# Reviewing a minibinder against a Eubacteriales TIR domain

The target is a Toll/interleukin-1 receptor (TIR) domain-containing protein from Eubacteriales, possibly represented here by a single domain.

Target sequence: MSRGINIAENYRYRSLNYSNNSKPVVFLSHKSEDKEYVEELGNYLRNAGIDIYLDKNDPVLQRADREGDAQKVTECIEEGILRSDYILCIVSQKTVSSWWVPFEIGYGKKSEKPIASVIKNDITKVPDYLKIEDVILSIEDMNNYIKEITRKHNMVLFESTSTVPQNSGEFITKASYNNKLAKYLRVR

The starting design is a helical minibinder of 66 residues: MEKTEEEIQEEMEKIISDYVNGVFSDEATAEAVRKLDEIREKYPDLFPPDLLPFLEFLKRELKKNQ

The two are predicted to dock like this:
Amino acid sequence: MSRGINIAENYRYRSLNYSNNSKPVVFLSHKSEDKEYVEELGNYLRNAGIDIYLDKNDPVLQRADREGDAQKVTECIEEGILRSDYILCIVSQKTVSSWWVPFEIGYGKKSEKPIASVIKNDITKVPDYLKIEDVILSIEDMNNYIKEITRKHNMVLFESTSTVPQNSGEFITKASYNNKLAKYLRVR
Amino acid sequence: MEKTEEEIQEEMEKIISDYVNGVFSDEATAEAVRKLDEIREKYPDLFPPDLLPFLEFLKRELKKNQ
């Protein structure tokens, strides 16, 4: 099983046949000011063999955003959601003030995509619209989220303690203070 | 007389929450549009431009069913 990719970086994902035989795709709903956290979370998913969509890496969306073309930005987000199997809302101090997230949730629910929220460890109050179906409060919860996705898609997944095989796309890391997500999430 | 910035933010969050956590009916969509347009008209300096995509999404949904 190969490492997951970020489909936003590959314009060929827009073809009608791209995703038919591909890995599960998780759309990451996020605020760009959380760049380091979002990248680490994306890498964590990709190391488990899961493809992701990050809008910050979609060059069509980024050009539209720089030009103030909100309609084109929404079209790019809609296409990203439609080509994804799951939506993961990244809840941070910056996301709770982001008004783009309601659009992503509304469209995602209309498109019948499973939605989960992952709550950063410094968040004490979450708006109700971010408390949806599955709430991930910890690395342990994140590992369970990934285990369920890989199970549903008949993928092999190993849990590593401190040794991480490179570029295999089959690994999560034990929920411990040594996990790379420990900066952002509670362990348990 | 006038609502504070905090009160308007809380009101917008409640409108959004009622919509996304509710049944996606034409009535719920129309109510959310009405309430958000009212805030935008009455408190234009407090309506975040980044919420416009959500409002336009709701208006688009109404047109599909009307």
């Amino acid at each position: 099983m190969s490492r997951g990719i970020n489909i936003a970086e590959n314009y060929r994902y827009r073809s009608l046949n791209y995703s038919n035989n591909s890995k599960p795709v998780v759309f990451l709903s996020h605020k760009s000011e959380d760049k380091e956290y979002v990248e680490e979370l994306g890498n964590y998913l990709r190391n488990a063999g899961i493809d992701i969509y990050l809008d910050k890496n979609d060059p069509v969306l980024q050009r539209a955003d720089r030009e103030g073309d909100a309609q084109k930005v929404t079209e790019c987000i809609e296409e990203g959601i439609l080509r994804s199997d799951y939506i993961l809302c990244i809840v941070s101090q910056k996301t709770v003030s982001s008004w783009w997230v309601p659009f992503e949730i509304g469209y995602g629910k209309k498109s019948e995509k499973p939605i989960a929220s992952v709550i950063k460890n410094d968040i004490t109050k979450v708006p109700d619209y971010l408390k949806i179906e599955d709430v991930i409060l910890s690395i342990e919860d994140m590992n369970n989220y990934i285990k369920e996705i890989t199970r549903k898609h008949n993928m092999v997944l190993f849990e590593s303690t401190s040794t991480v095989p490179q570029n295999s796309g089959e690994f999560i890391t034990k929920a411990s203070y040594n996990n790379k997500l420990a900066k952002y999430l509670r362990v348990r | 007389m006038e609502k504070t910035e905090e009160e308007i933010q809380e009101e917008m969050e409640k409108i959004i929450s009622d919509y996304v956590n509710g049944v996606f009916s034409d009535e719920a969509t129309a109510e959310a549009v009405r309430k958000l347009d009212e805030i935008r008209e009455k408190y234009p300096d407090l309506f975040p431009p980044d919420l416009l995509p959500f409002l336009e999404f709701l208006k688009r949904e109404l047109k599909k069913n009307q």

The target's site combines an aromatic and hydrophobic surface (W99, W100, P102, F103, I105, Y107, Y129) with charged neighbors (E78, K109, K110, D128). The binder meets it with helices 1 and 3 and nearby loops, and every substitution is in the binder. All complexes are modeled, so structures and binding outcomes are predictions, not measurements.

## 1. P53A

Compared with the starting design, the P53A variant is predicted to bind far more weakly. In helix 3, proline rests against the target's W100 and F103, whereas the alanine variant has no reliable docking arrangement. Proline's ring may supply both a close fit and useful backbone rigidity.

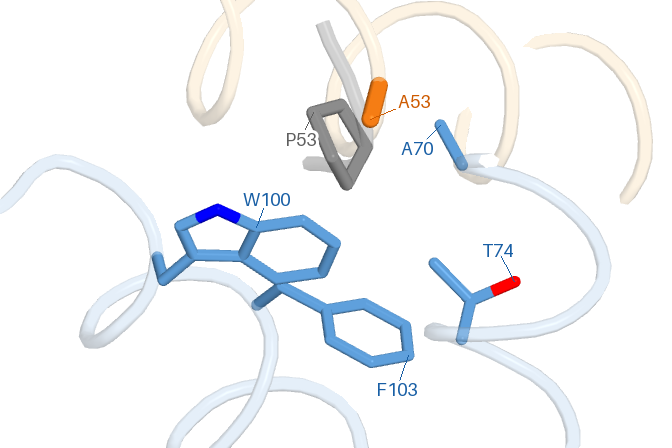
P53A laid onto the earlier pose near target W100 and F103, with the old side chain gray, the new one orange and target residues blue. Throughout, dashed lines are the polar contacts of just the one model drawn; the text counts only contacts that most of the models share.

## 2. F54Y

The modeled interaction suffers badly with F54Y. The helix 3 phenylalanine lies against the target's P102 and F103, and with tyrosine no dependable complex emerges. This nonpolar spot probably cannot accommodate the added hydroxyl.

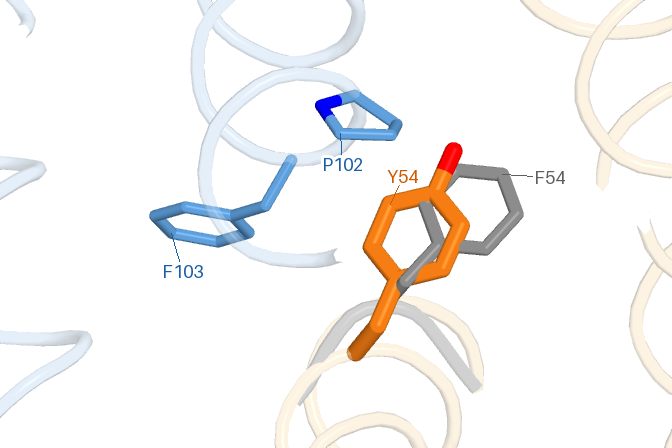
F54Y beside target P102 and F103.

## 3. F57I

With F57I, recognition of the target is expected to deteriorate sharply. Phenylalanine reaches from helix 3 across the target's F103, G106, Y107 and K110. The variant's placement is uncertain, perhaps because a shorter, branched side chain cannot cover the same surface.

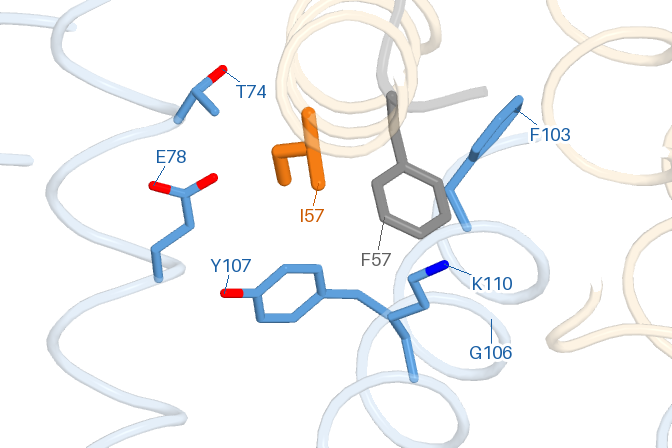
F57I near target F103, G106, Y107 and K110.

## 4. D50L

Predicted binding after D50L is reduced. Both side chains sit in helix 3 against the target's W99 and W100, so the contacts leave the loss unexplained. Aspartate may better suit this position near the start of a helix.

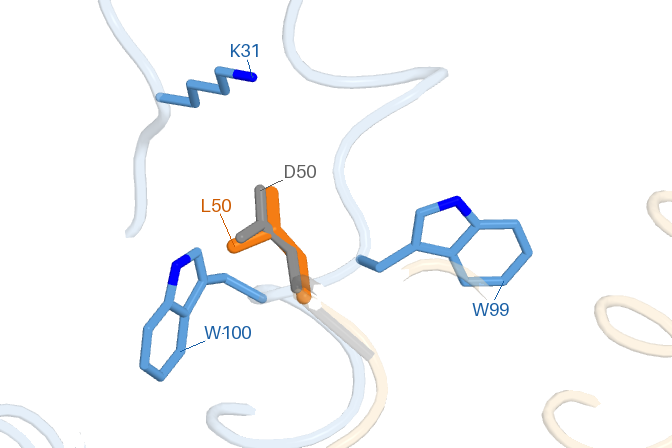
D50L near target K31, W99 and W100.

## 5. E61Q

Against the starting design, the E61Q variant is computed to bind much more weakly. The helix 3 glutamate forms a salt bridge with the target's K110, and the neutral glutamine variant cannot be placed with confidence. The charge may help offset the binder's K64, which also lies near that lysine.

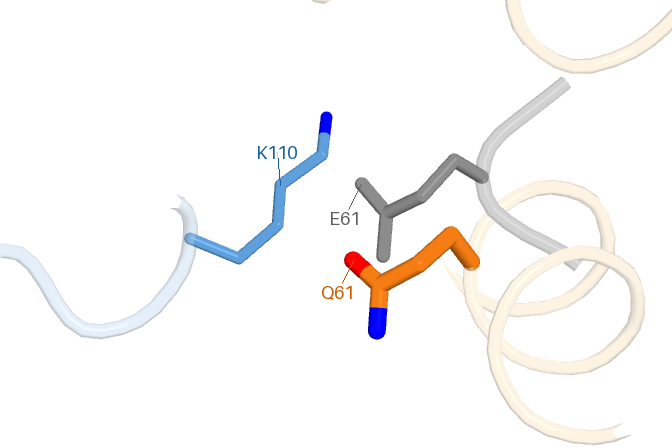
E61Q beside target K110.

## 6. S17A and P48E

The predicted interaction suffers when S17A and P48E are combined. In helix 1, serine only grazes the target's D128 and Y129, while alanine settles against them. In the loop, glutamate keeps proline's contact with the target's W99 and adds a hydrogen bond to it. These apparent gains do not explain the decline, and neither substitution can be blamed individually.

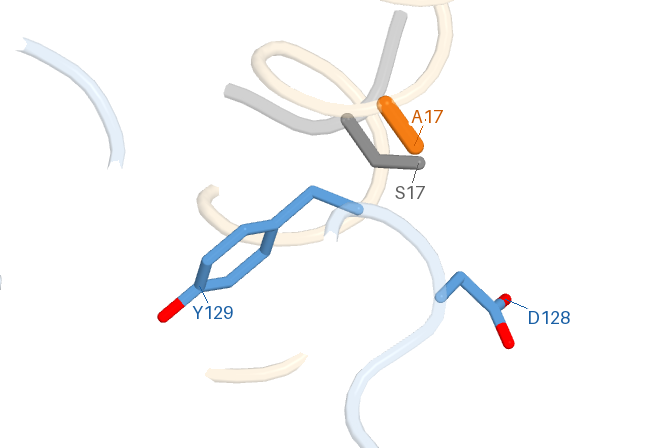
S17A beside target D128 and Y129.

## 7. M12F and F57Y

Should M12F and F57Y be made together, recognition is expected to deteriorate. In helix 1, F12 meets the target's W99 as methionine does. Y57 retains the target's F103 and Y107 but loses G106 and K110. The binder's P53 also trades F103 for the target's V73 and a backbone hydrogen bond to T74. Helix 3 may have shifted, though this candidate cannot separate the substitutions' effects.

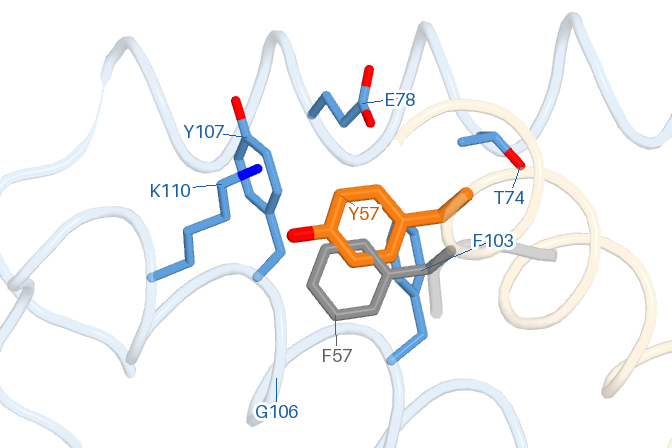
F57Y near target F103, G106, Y107 and K110.

## 8. M12F

Modeled binding after M12F alone is reduced. The ring still touches the target's W99, but the binder's neighboring E13 no longer does. Flexible, nonpolar methionine may fit around tryptophan better than a rigid ring.

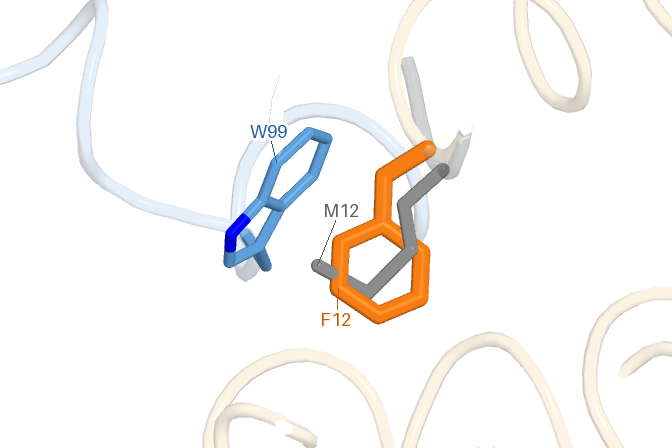
M12F beside target W99.

## 9. Q9Y and P49S

Compared with the starting design, the variant with Q9Y and P49S is predicted to bind more tightly. In helix 1, tyrosine only brushes the target's W99, which glutamine lies against. Position 49, in helix 3, has no persistent target contact as either residue. The contacts explain no gain and credit cannot be divided, so both substitutions carry forward in the best design so far.

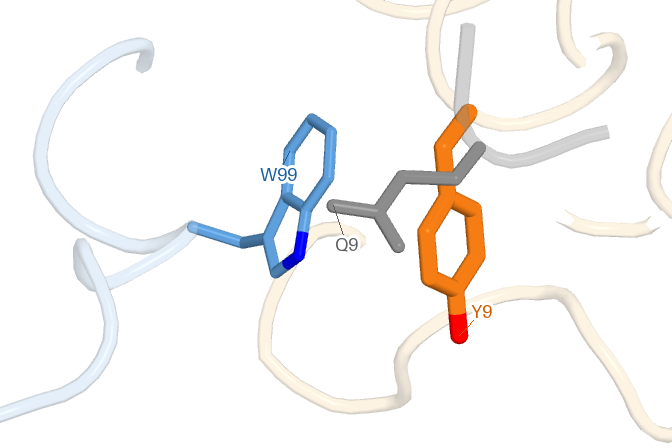
Q9Y beside target W99.

## 10. M12K

The computed interaction suffers with M12K, which is not kept. Lysine still touches the target's W99, and the binder's V20 gains contact with target I132. However, binder S17 loses a hydrogen bond to the target's Y129 backbone, V20 loses its backbone hydrogen bond to target K109, and binder L51 leaves target P102. Lysine is flexible but charged, so methionine's advantage plausibly combines pliability with hydrophobicity.

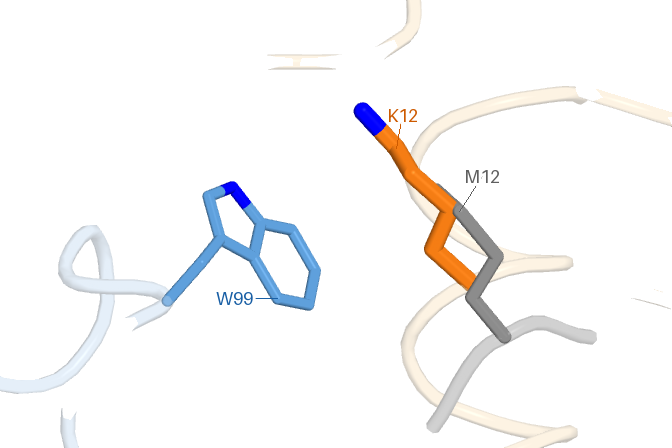
M12K beside target W99.

## 11. F57Y

If F57Y alone is added to the best design so far, predicted recognition deteriorates. Tyrosine again loses the target's G106 and K110, while binder L51 and P53 separate from target P102 and F103, respectively. Together with F57I, this suggests that the position needs a flat ring without a polar tip.

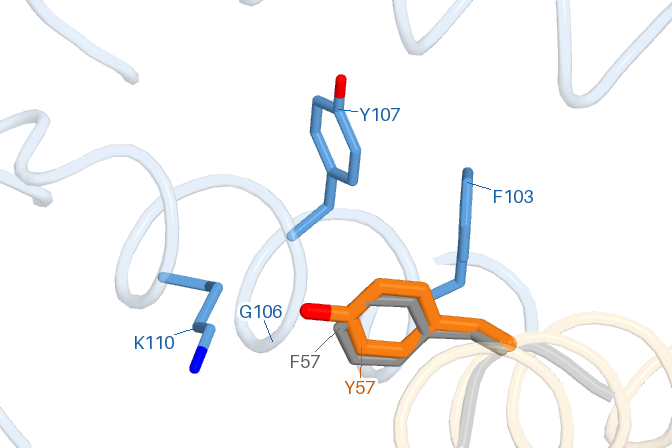
F57Y near target F103, G106, Y107 and K110.

## 12. P53K

Expected binding after P53K is greatly reduced. Proline's fit against the target's W100 and F103 gives way to an unresolved binding mode. Since both small alanine and long, charged lysine fare poorly, the ring itself seems important.

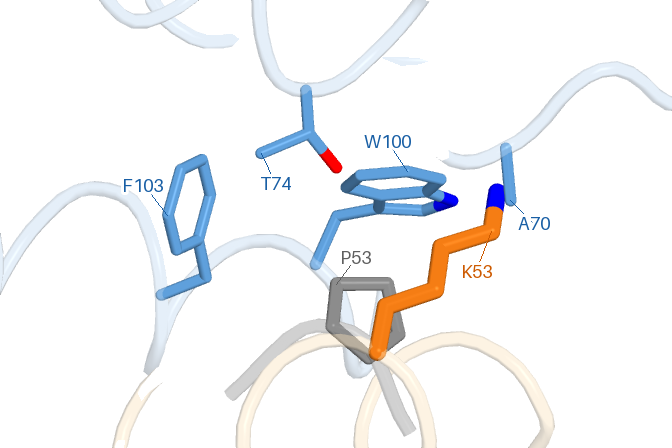
P53K laid onto the earlier pose near target A70, T74, W100 and F103.

## 13. N21H and P53V

Against the best design so far, the variant with N21H and P53V is predicted to bind far more weakly. N21 in helix 1 only skims the target's K109, D128 and I132, while P53 nestles against its W100 and F103. The variant has no trustworthy orientation. Losing proline is the likelier cause given the earlier candidates, but histidine may contribute.

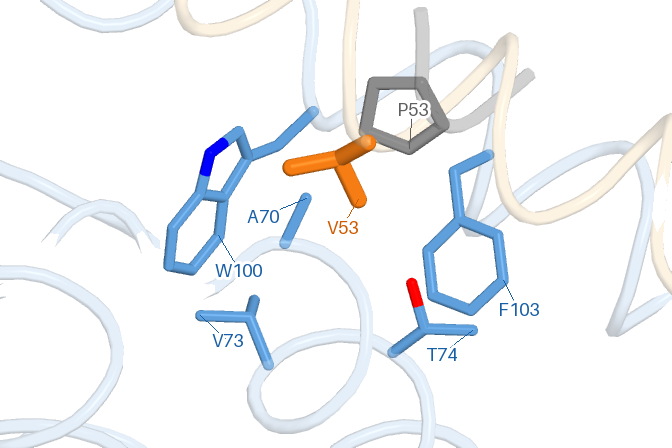
P53V near target V73, T74, W100 and F103.

## 14. F24M

The modeled interaction benefits from F24M, which joins the best design so far. At this loop position, phenylalanine contacts only the target's K109. Methionine also reaches its G106 and K110, and makes a backbone hydrogen bond to K110. A flexible chain probably fits better along the lysines' hydrocarbon stems. The binder's E61 loses its salt bridge to K110, so that bridge is apparently dispensable here.

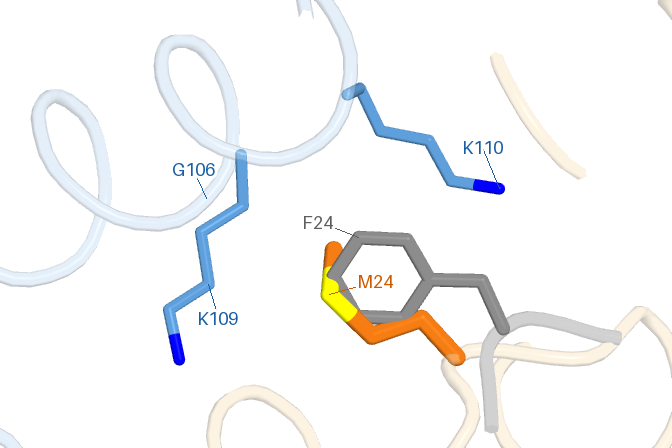
F24M near target G106, K109 and K110.

## 15. V20L

Should V20L be added, recognition is predicted to improve, and the substitution is kept. In helix 1, leucine preserves valine's contacts with the target's I105 and Y129 and its backbone hydrogen bond to K109. It also reaches target P102, which the binder's L51 gives up. Leucine's longer reach and greater helix preference may both help.

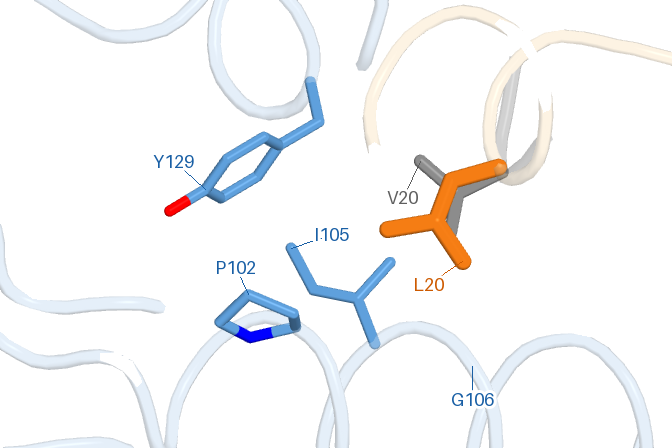
V20L near target P102, I105, G106 and Y129.

## The resulting design

The overall best design carries Q9Y, P49S, F24M and V20L. It has a confidently modeled interface and is predicted to bind far better than the starting design.

Final sequence: MEKTEEEIYEEMEKIISDYLNGVMSDEATAEAVRKLDEIREKYPDLFPSDLLPFLEFLKRELKKNQ

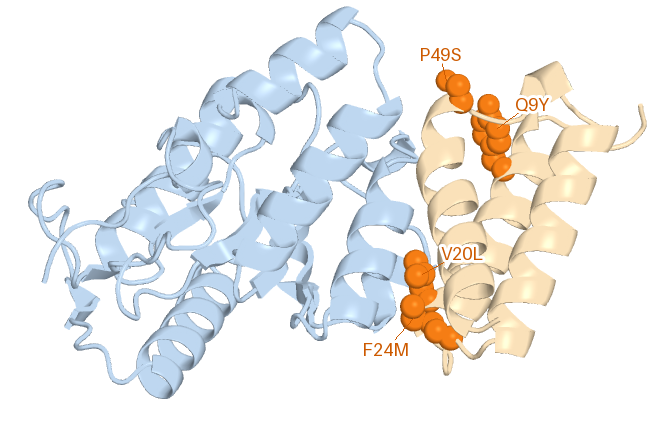
The final complex, with the target pale blue, the binder pale orange and side chains that differ from the start shown as orange spheres.

## What this target wants

The predictions favor a closely fitted, largely nonpolar core. On helix 3, keep P53 against the target's W100 and F103, F54 against its P102 and F103, and F57 across its F103, G106, Y107 and K110. Avoid replacing the proline, adding a hydroxyl to either ring, or putting isoleucine at 57.

Elsewhere they favor aliphatic side chains: M12 against the target's W99, L20 among its P102, I105 and Y129, and flexible M24 along its K109 and K110. Avoid phenylalanine or lysine at 12. Y9 and S49 are supported only as a pair.

Around that core, the models prefer acidic D50 and E61 to leucine and glutamine, respectively. Binder S17 and N21 hydrogen-bond to the target's backbone at Y129 and D128, and binder R60 pairs with target E78, though none of those three is tested alone.